Side-chain substitutions in a minibinder against a Lotharella EF-hand protein

Target, an EF-hand domain-containing protein from Lotharella (possibly one domain of it): MEIKKAFDLFDTSGEGVMQLKELNVALRALGLELKKNELKTVITEADKDGSGTIDFVEFLAVVKKSMGHKMSKDDVTKTFDMFDTDDSGAITLDNLVELSEQLGEDMTREELAEMLSMLQGSKNSKGKGKGASREEFLAFMKQTGIF

Starting design, a 94-residue minibinder: PSRRIRRFLREAKRVERILDDFFDYADDGDDDYRRDFTPFAWNLFWSALVLIFQFFLPVADDDDEDEDEDEEEEIIEILRRLLREVVRFIRRFA

The two are predicted to dock like this:
């Protein structure tokens, strides 16, 4: 079932929103399952304006979070070391170029720099070495919900 | 196939289905709406990469000689497809 079709099934008003009380049913229709305490946390975070509804962008964030696999913080930290192949203490643009080549993708350095900037919060260093520190990587990964 | 690899394969296939639906939805949106999805697409891409690399993290077991090459390659191929979809999405809205 498509995510949009699942959302539309519960957007009974046609206003581009669904009721938060229907969220668990919508997730199960997509083959996803959250534990009760996780669902309450997601509902609390999604209902920032107190309306009792979420829009489609908020629903997508919940779907991503409910994709089921949670890593430990220690395991996420260890994956940083796998990206940082030269042990520089940061994930660098050259590290991402190497990864792109290993995956067989023809990503440009400009695209890889944008990918890297997401870890750094979109700030460009001025004349300094480029890279996302371990702390920046962990902050981004925590924001994604992977741990 | 090992239990760890089968679990990883199941999760990777679930992620692939959700991302396919997301990109199909984003393709039908207008430019302003699709631009809002760019950080989300990068978020999904990084999450997929970390899940791939978790598969290769060292574990305290001696059964590494496998042979589950067909399933490992299937996991890698799914993640290549996911990477390709994210790159295509970003190129459309860059």

The site was mostly helical, with hydrophobic side chains such as the target's L60, F83 and M115 and charged ones such as K64 and E114. All structures and effects described here came from a prediction model and may not reflect real binding. Each variant was built from, and compared with, the best design up to that point, called the reference. Substitutions always refer to the binder.

Under R14D, in helix 1, the interface was predicted to be neither stronger nor weaker. The starting design could not be placed on the target with confidence. In the variant, the aspartate lay against the target's M67 and hydrogen-bonded to H69, but these contacts brought no clear advantage, and the starting design remained the reference.

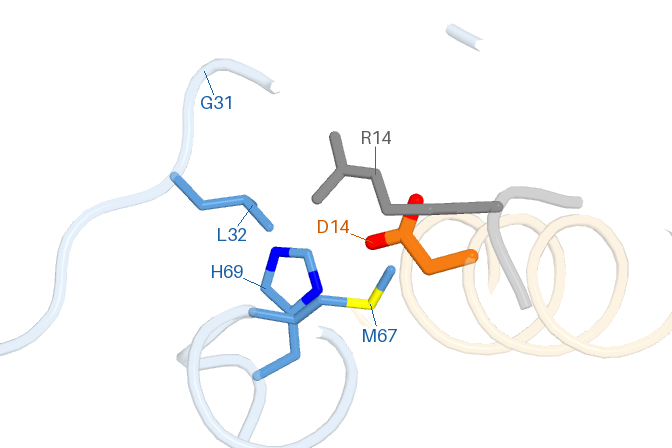
R14D near the target's M67 and H69, with the old side chain gray, the new one orange and target residues blue. Dashes in these pictures mark polar contacts in a single prediction; only those that persist from model to model count as bonds in the text.

T38R, in helix 2, made the binder superior to the reference in predicted binding. The complex could now be modelled with confidence, and the arginine formed a salt bridge with the target's E114. Its long, positively charged side chain probably reached a partner that threonine could not, helping to fix the helix in place. This variant became the reference.

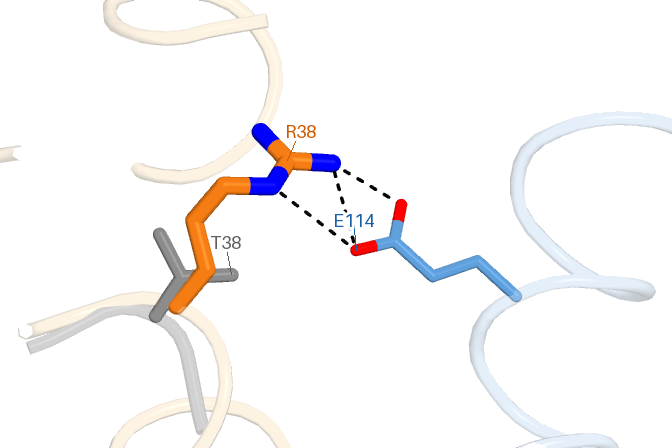
T38R beside the target's E114.

Introduced together, E11Y+R38N were a setback for predicted binding. The binder's E11, in helix 1, had made no consistent target contact, whereas R38 had supplied the bridge to the target's E114. The variant had no reliable placement. Loss of the arginine was the likelier cause, since neither threonine nor asparagine carries its charge, although the tyrosine may have contributed.

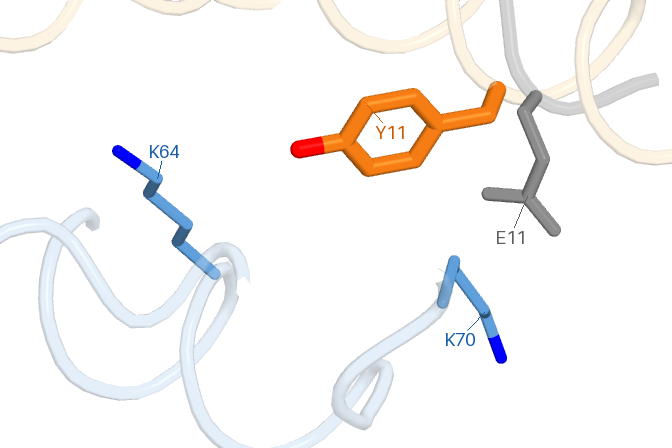
E11Y near the target's K64 and K70, with the variant laid onto the earlier design's pose.

With L49A, predicted binding weakened. The leucine, in helix 2, had rested against the target's F83 and L99, and with alanine the binder's position became uncertain. A methyl group presumably could not fill the hydrophobic space that leucine had occupied. Because this substitution was made alone, it gave direct evidence for the importance of position 49.

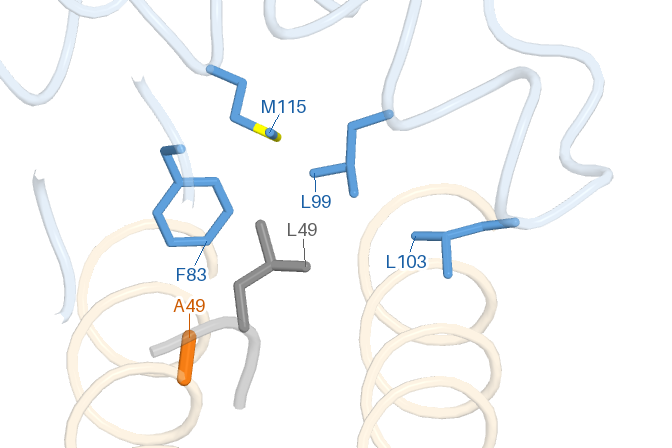
L49A among the target's F83, L99, L103 and M115.

The helix 2 pair F40A+F53L left predicted affinity essentially unchanged. F40 had covered the target's V57, L60 and A61, of which alanine reached only V57. Leucine at 53 kept the phenylalanine's contacts with the target's T79, M82 and F83 but lost L99. Smaller nonpolar groups thus seemed tolerable at both positions, but the pair was not carried forward.

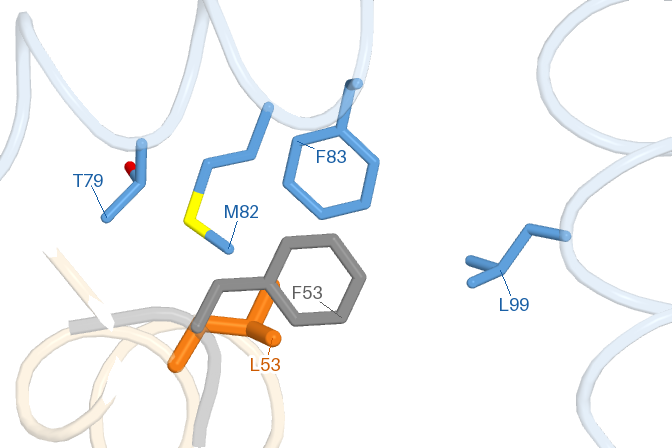
F53L beside the target's T79, M82, F83 and L99.

Under D21Y+L51F, the modelled interface was about as strong as before. In helix 1, tyrosine gave up the aspartate's hydrogen bond to the backbone of the target's I3 and spread over M1, E2, I3 and L30. In helix 2, phenylalanine only grazed the target's M71 and I146, against which leucine had fitted. Gains and losses may have cancelled, and the reference stood.

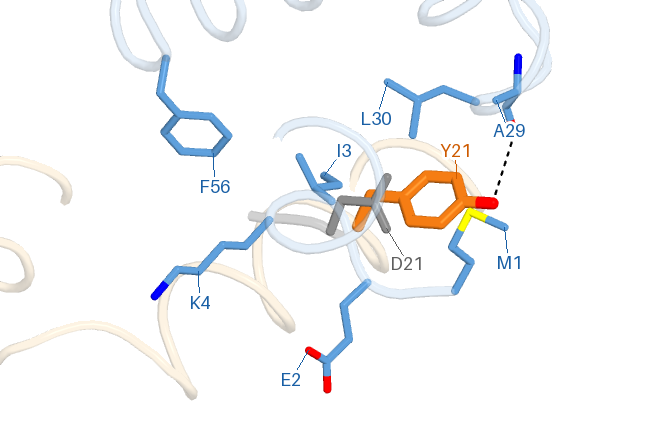
D21Y near the target's M1, E2, I3 and L30.

I18V+F22V, both in helix 1, put the binder on par with the reference in predicted binding. Valine at 18 kept contact with the target's I3 but lost M67, while valine at 22 still met the target's L60, as phenylalanine had. Both remained hydrophobic, which may explain why the smaller size was tolerated. Neither was retained.

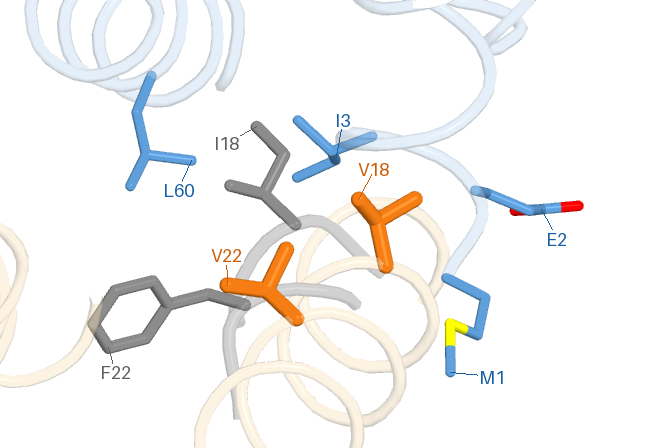
I18V+F22V near the target's I3 and L60, with the old binder laid onto the new pose.

Introduced into the reference, G29Y+N43E+L57K improved predicted binding. Loop position 29 had no persistent target contact before or after, and lysine at loop position 57 gave up the leucine's contacts with the target's D75, K78, T79 and M82. In helix 2, glutamate at 43 stayed against the target's F140 and T144 but lost the asparagine's hydrogen bond to K64. Helix 1 gained contacts with the target's M1, V57 and H69.

A negative charge near the target's K64 may have helped, but the contacts did not clearly explain the gain, and no substitution was tested alone. All three entered the reference.

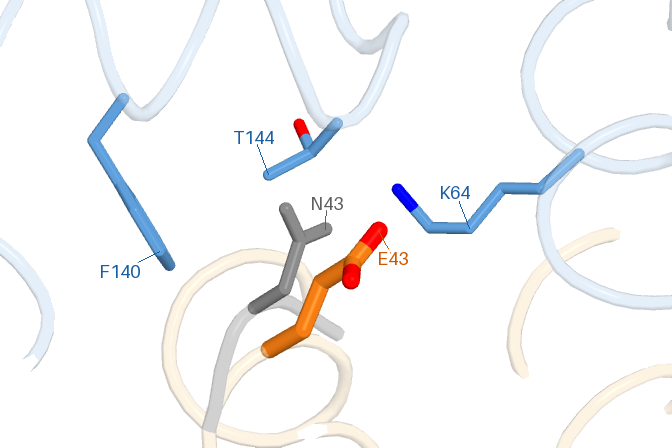
N43E beside the target's K64, F140 and T144.

With Y25F+D61E, binding was predicted to weaken. Without its hydroxyl group, the ring at 25 in helix 1 lay against the target's K4 and F56 instead of F56 and V57. Loop position 61 had no lasting target contact in either form. Helix 1 lost the contacts it had just gained, and the binder's D21 came close to the target's E2, a like charge. A less favorable seating of this helix was a possible cause.

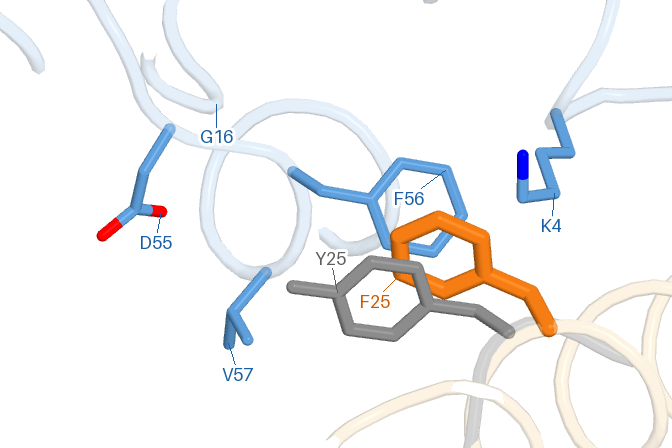
Y25F near the target's K4, F56 and V57.

I18A+V87K lowered predicted affinity. In this reference, I18 lay against the target's L60, V63 and K64, whereas alanine only brushed I3 and M67. In helix 3, lysine at 87 kept the valine's contact with the target's M107 and added salt bridges to E105 and D106. Those bridges may have failed to repay the lost hydrophobic packing, although the two effects were not separated.

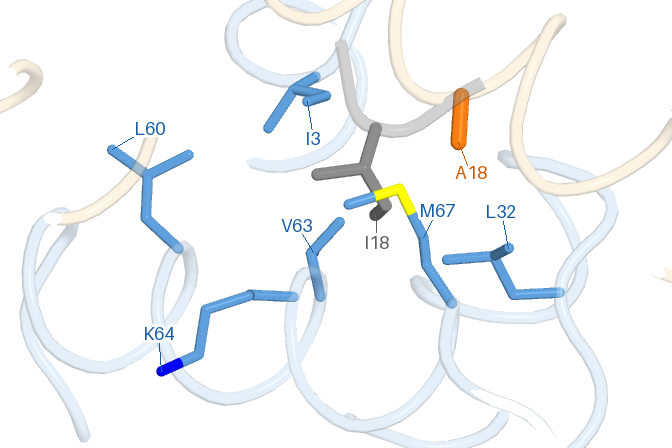
I18A near the target's I3, L60, V63, K64 and M67.

Under D21A+S47E, the interface was predicted to become stronger. Serine at 47, in helix 2, had offered a hydrogen bond to the target's K64. The longer, charged glutamate formed a salt bridge with that lysine, hydrogen-bonded to T144 and reached I146. At 21, alanine sat against the target's I3 and L60, where aspartate had met M1, I3 and F56. Removing a charge from nonpolar surroundings and pairing one with a lysine were both plausible benefits, and both substitutions joined the reference.

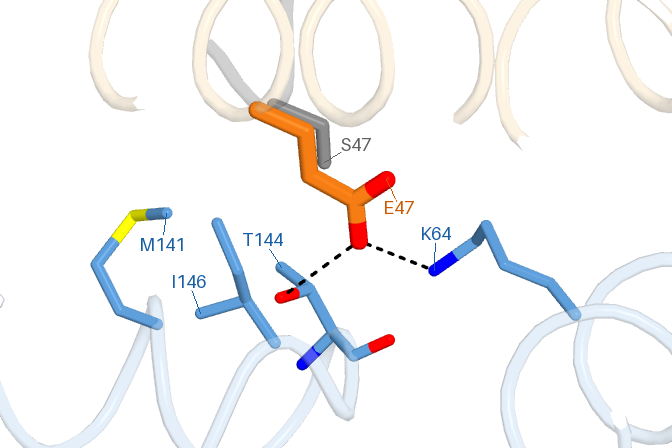
S47E among the target's K64, M141, T144 and I146.

F40E+F45N made the binder far inferior to the reference in predicted binding. F40 had covered the target's V57, L60, A61 and K64, but glutamate retained only V57. F45, also in helix 2, had lain on the target's M107 and M115, and asparagine scarcely reached M115. Since alanine had been tolerated at 40 in an earlier design, lost bulk there seemed an incomplete explanation. Polar groups facing hydrophobic surfaces, or the missing ring at 45, probably mattered more.

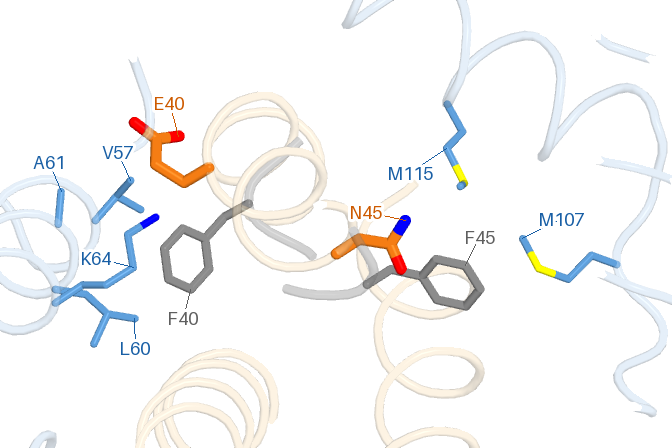
F40E+F45N near the target's V57, L60, A61, K64, M107 and M115.

Introduced alone, R10G was neutral for predicted binding. The arginine, in helix 1, had only skimmed the target's H69, and glycine made no regular contact, while the binder's E11 gained a hydrogen bond to the backbone of the target's K70. The side chain at 10 apparently contributed little. The reference was unchanged.

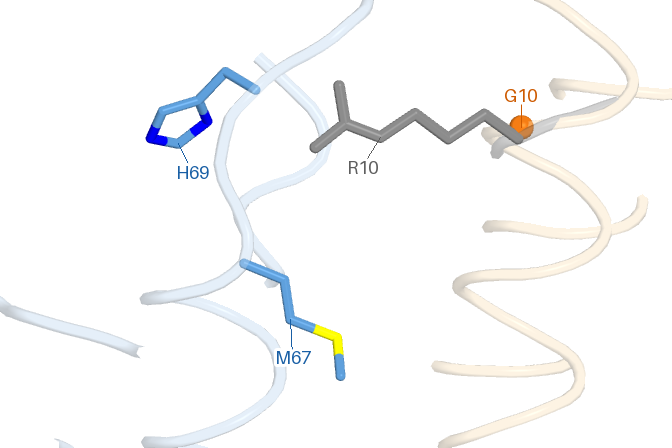
R10G near the target's M67 and H69.

With E47I+R91T, predicted binding weakened sharply. Isoleucine still touched the target's K64 and T144 but could form neither the salt bridge nor the hydrogen bond of glutamate. In helix 3, R91 had bridged to the target's E111 and hydrogen-bonded to the backbone of D106, while the short threonine hardly reached E111. Charge pairs were thus lost in separate regions of the site, and either loss or both could have caused the decline.

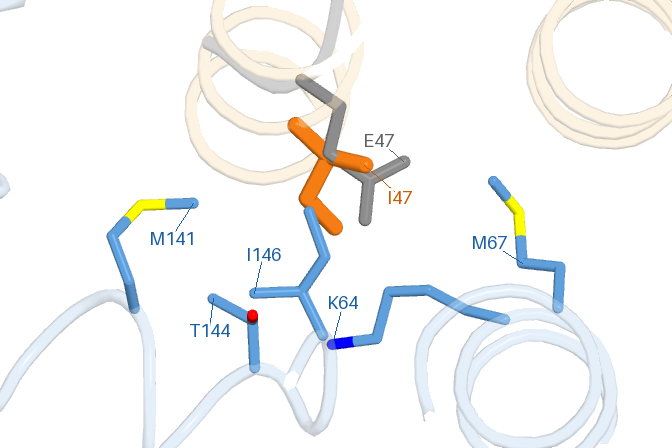
E47I among the target's K64, T144 and I146.

R14A kept predicted affinity about the same. Alanine preserved the arginine's contact with the target's M67 but not its hydrogen bond to the backbone of K64. Together with the earlier aspartate variant, this suggested that position 14 had little need for a particular side chain. The reference kept its arginine.

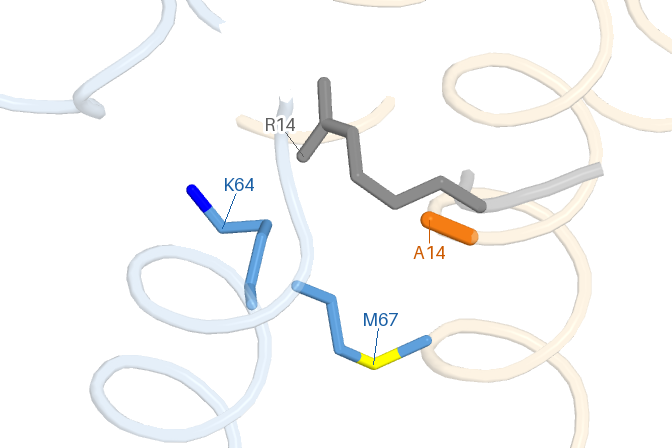
R14A beside the target's K64 and M67.

Under Q54A+R91K, the modelled interface became stronger. Lysine preserved the arginine's salt bridge to the target's E111 and its hydrogen bond to the D106 backbone. In helix 2, alanine at 54 surrendered the glutamine's hydrogen bonds to the target's T79 and D75 backbone. Elsewhere, the binder's R7 gained a salt bridge to the target's D75, and the binder's V50 left M71 to meet V76 and F137. The smaller residue may have let helix 2 settle better, though its effect was not isolated. This variant became the reference.

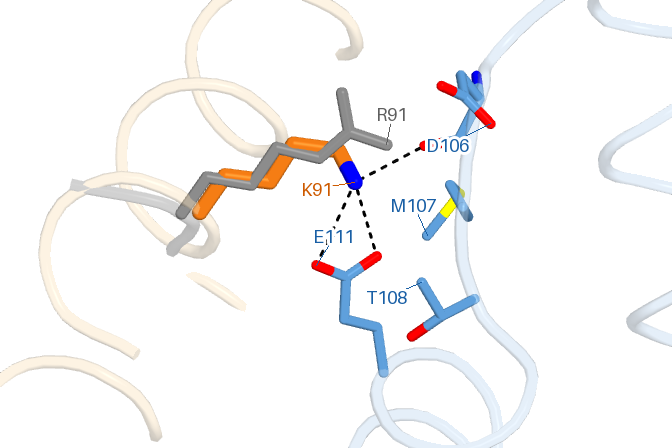
R91K near the target's D106, M107, T108 and E111.

R10G+F45Y left the binder level with the reference in predicted binding. Glycine again lost contact with the target's H69, while tyrosine lay on the target's M107 and M115 just as phenylalanine had. This was consistent with those methionines favoring an aromatic ring and tolerating an added hydroxyl group. The pair was not adopted.

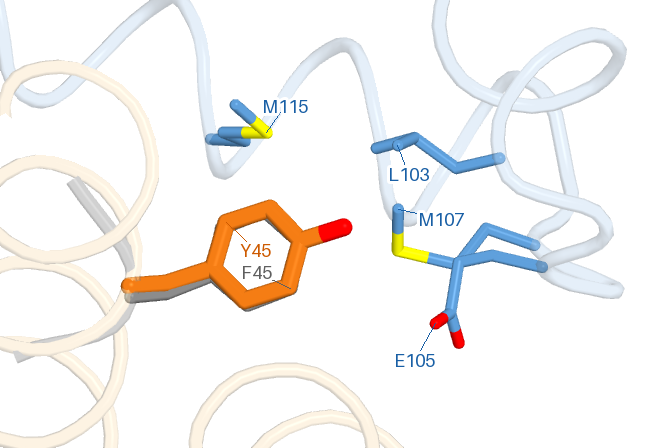
F45Y near the target's L103, E105, M107 and M115.

The best design overall carried D21A+G29Y+T38R+N43E+S47E+Q54A+L57K+R91K. It had a confidently modelled interface and far better predicted binding than the starting design.

Final design: PSRRIRRFLREAKRVERILDAFFDYADDYDDDYRRDFRPFAWELFWEALVLIFAFFKPVADDDDEDEDEDEEEEIIEILRRLLREVVRFIKRFA

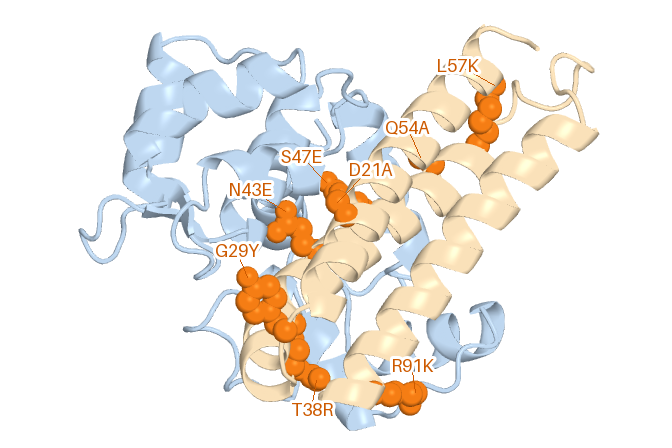
The final complex, with the target pale blue, the binder pale orange and side chains that differ from the start as orange spheres.

For this target, the predictions favored a hydrophobic face on helix 2. The binder's L49 needed its bulk against the target's F83 and L99, an aromatic ring suited position 45, and nonpolar residues suited 40 and 53. The binder's W42, W46 and V50 also made broad contacts but were never varied. On helix 1, the favored arrangement was a branched hydrophobic residue at 18, alanine at 21 and tyrosine at 25, while positions 10 and 14 were permissive.

Around this core, the predictions favored complementary charges: arginine at 38 for the target's E114, lysine or arginine at 91 for E111, and glutamates at 43 and 47, both bridging to K64 in the final model. A small residue at 54 accompanied a gain. Apart from those for 10, 14, 38 and 49, these preferences rested on combined substitutions. The changes to avoid were truncating 18 or 49 to alanine, placing small polar or acidic groups at 40 and 45 together, and replacing the charges at 38, 47 or 91 with neutral side chains.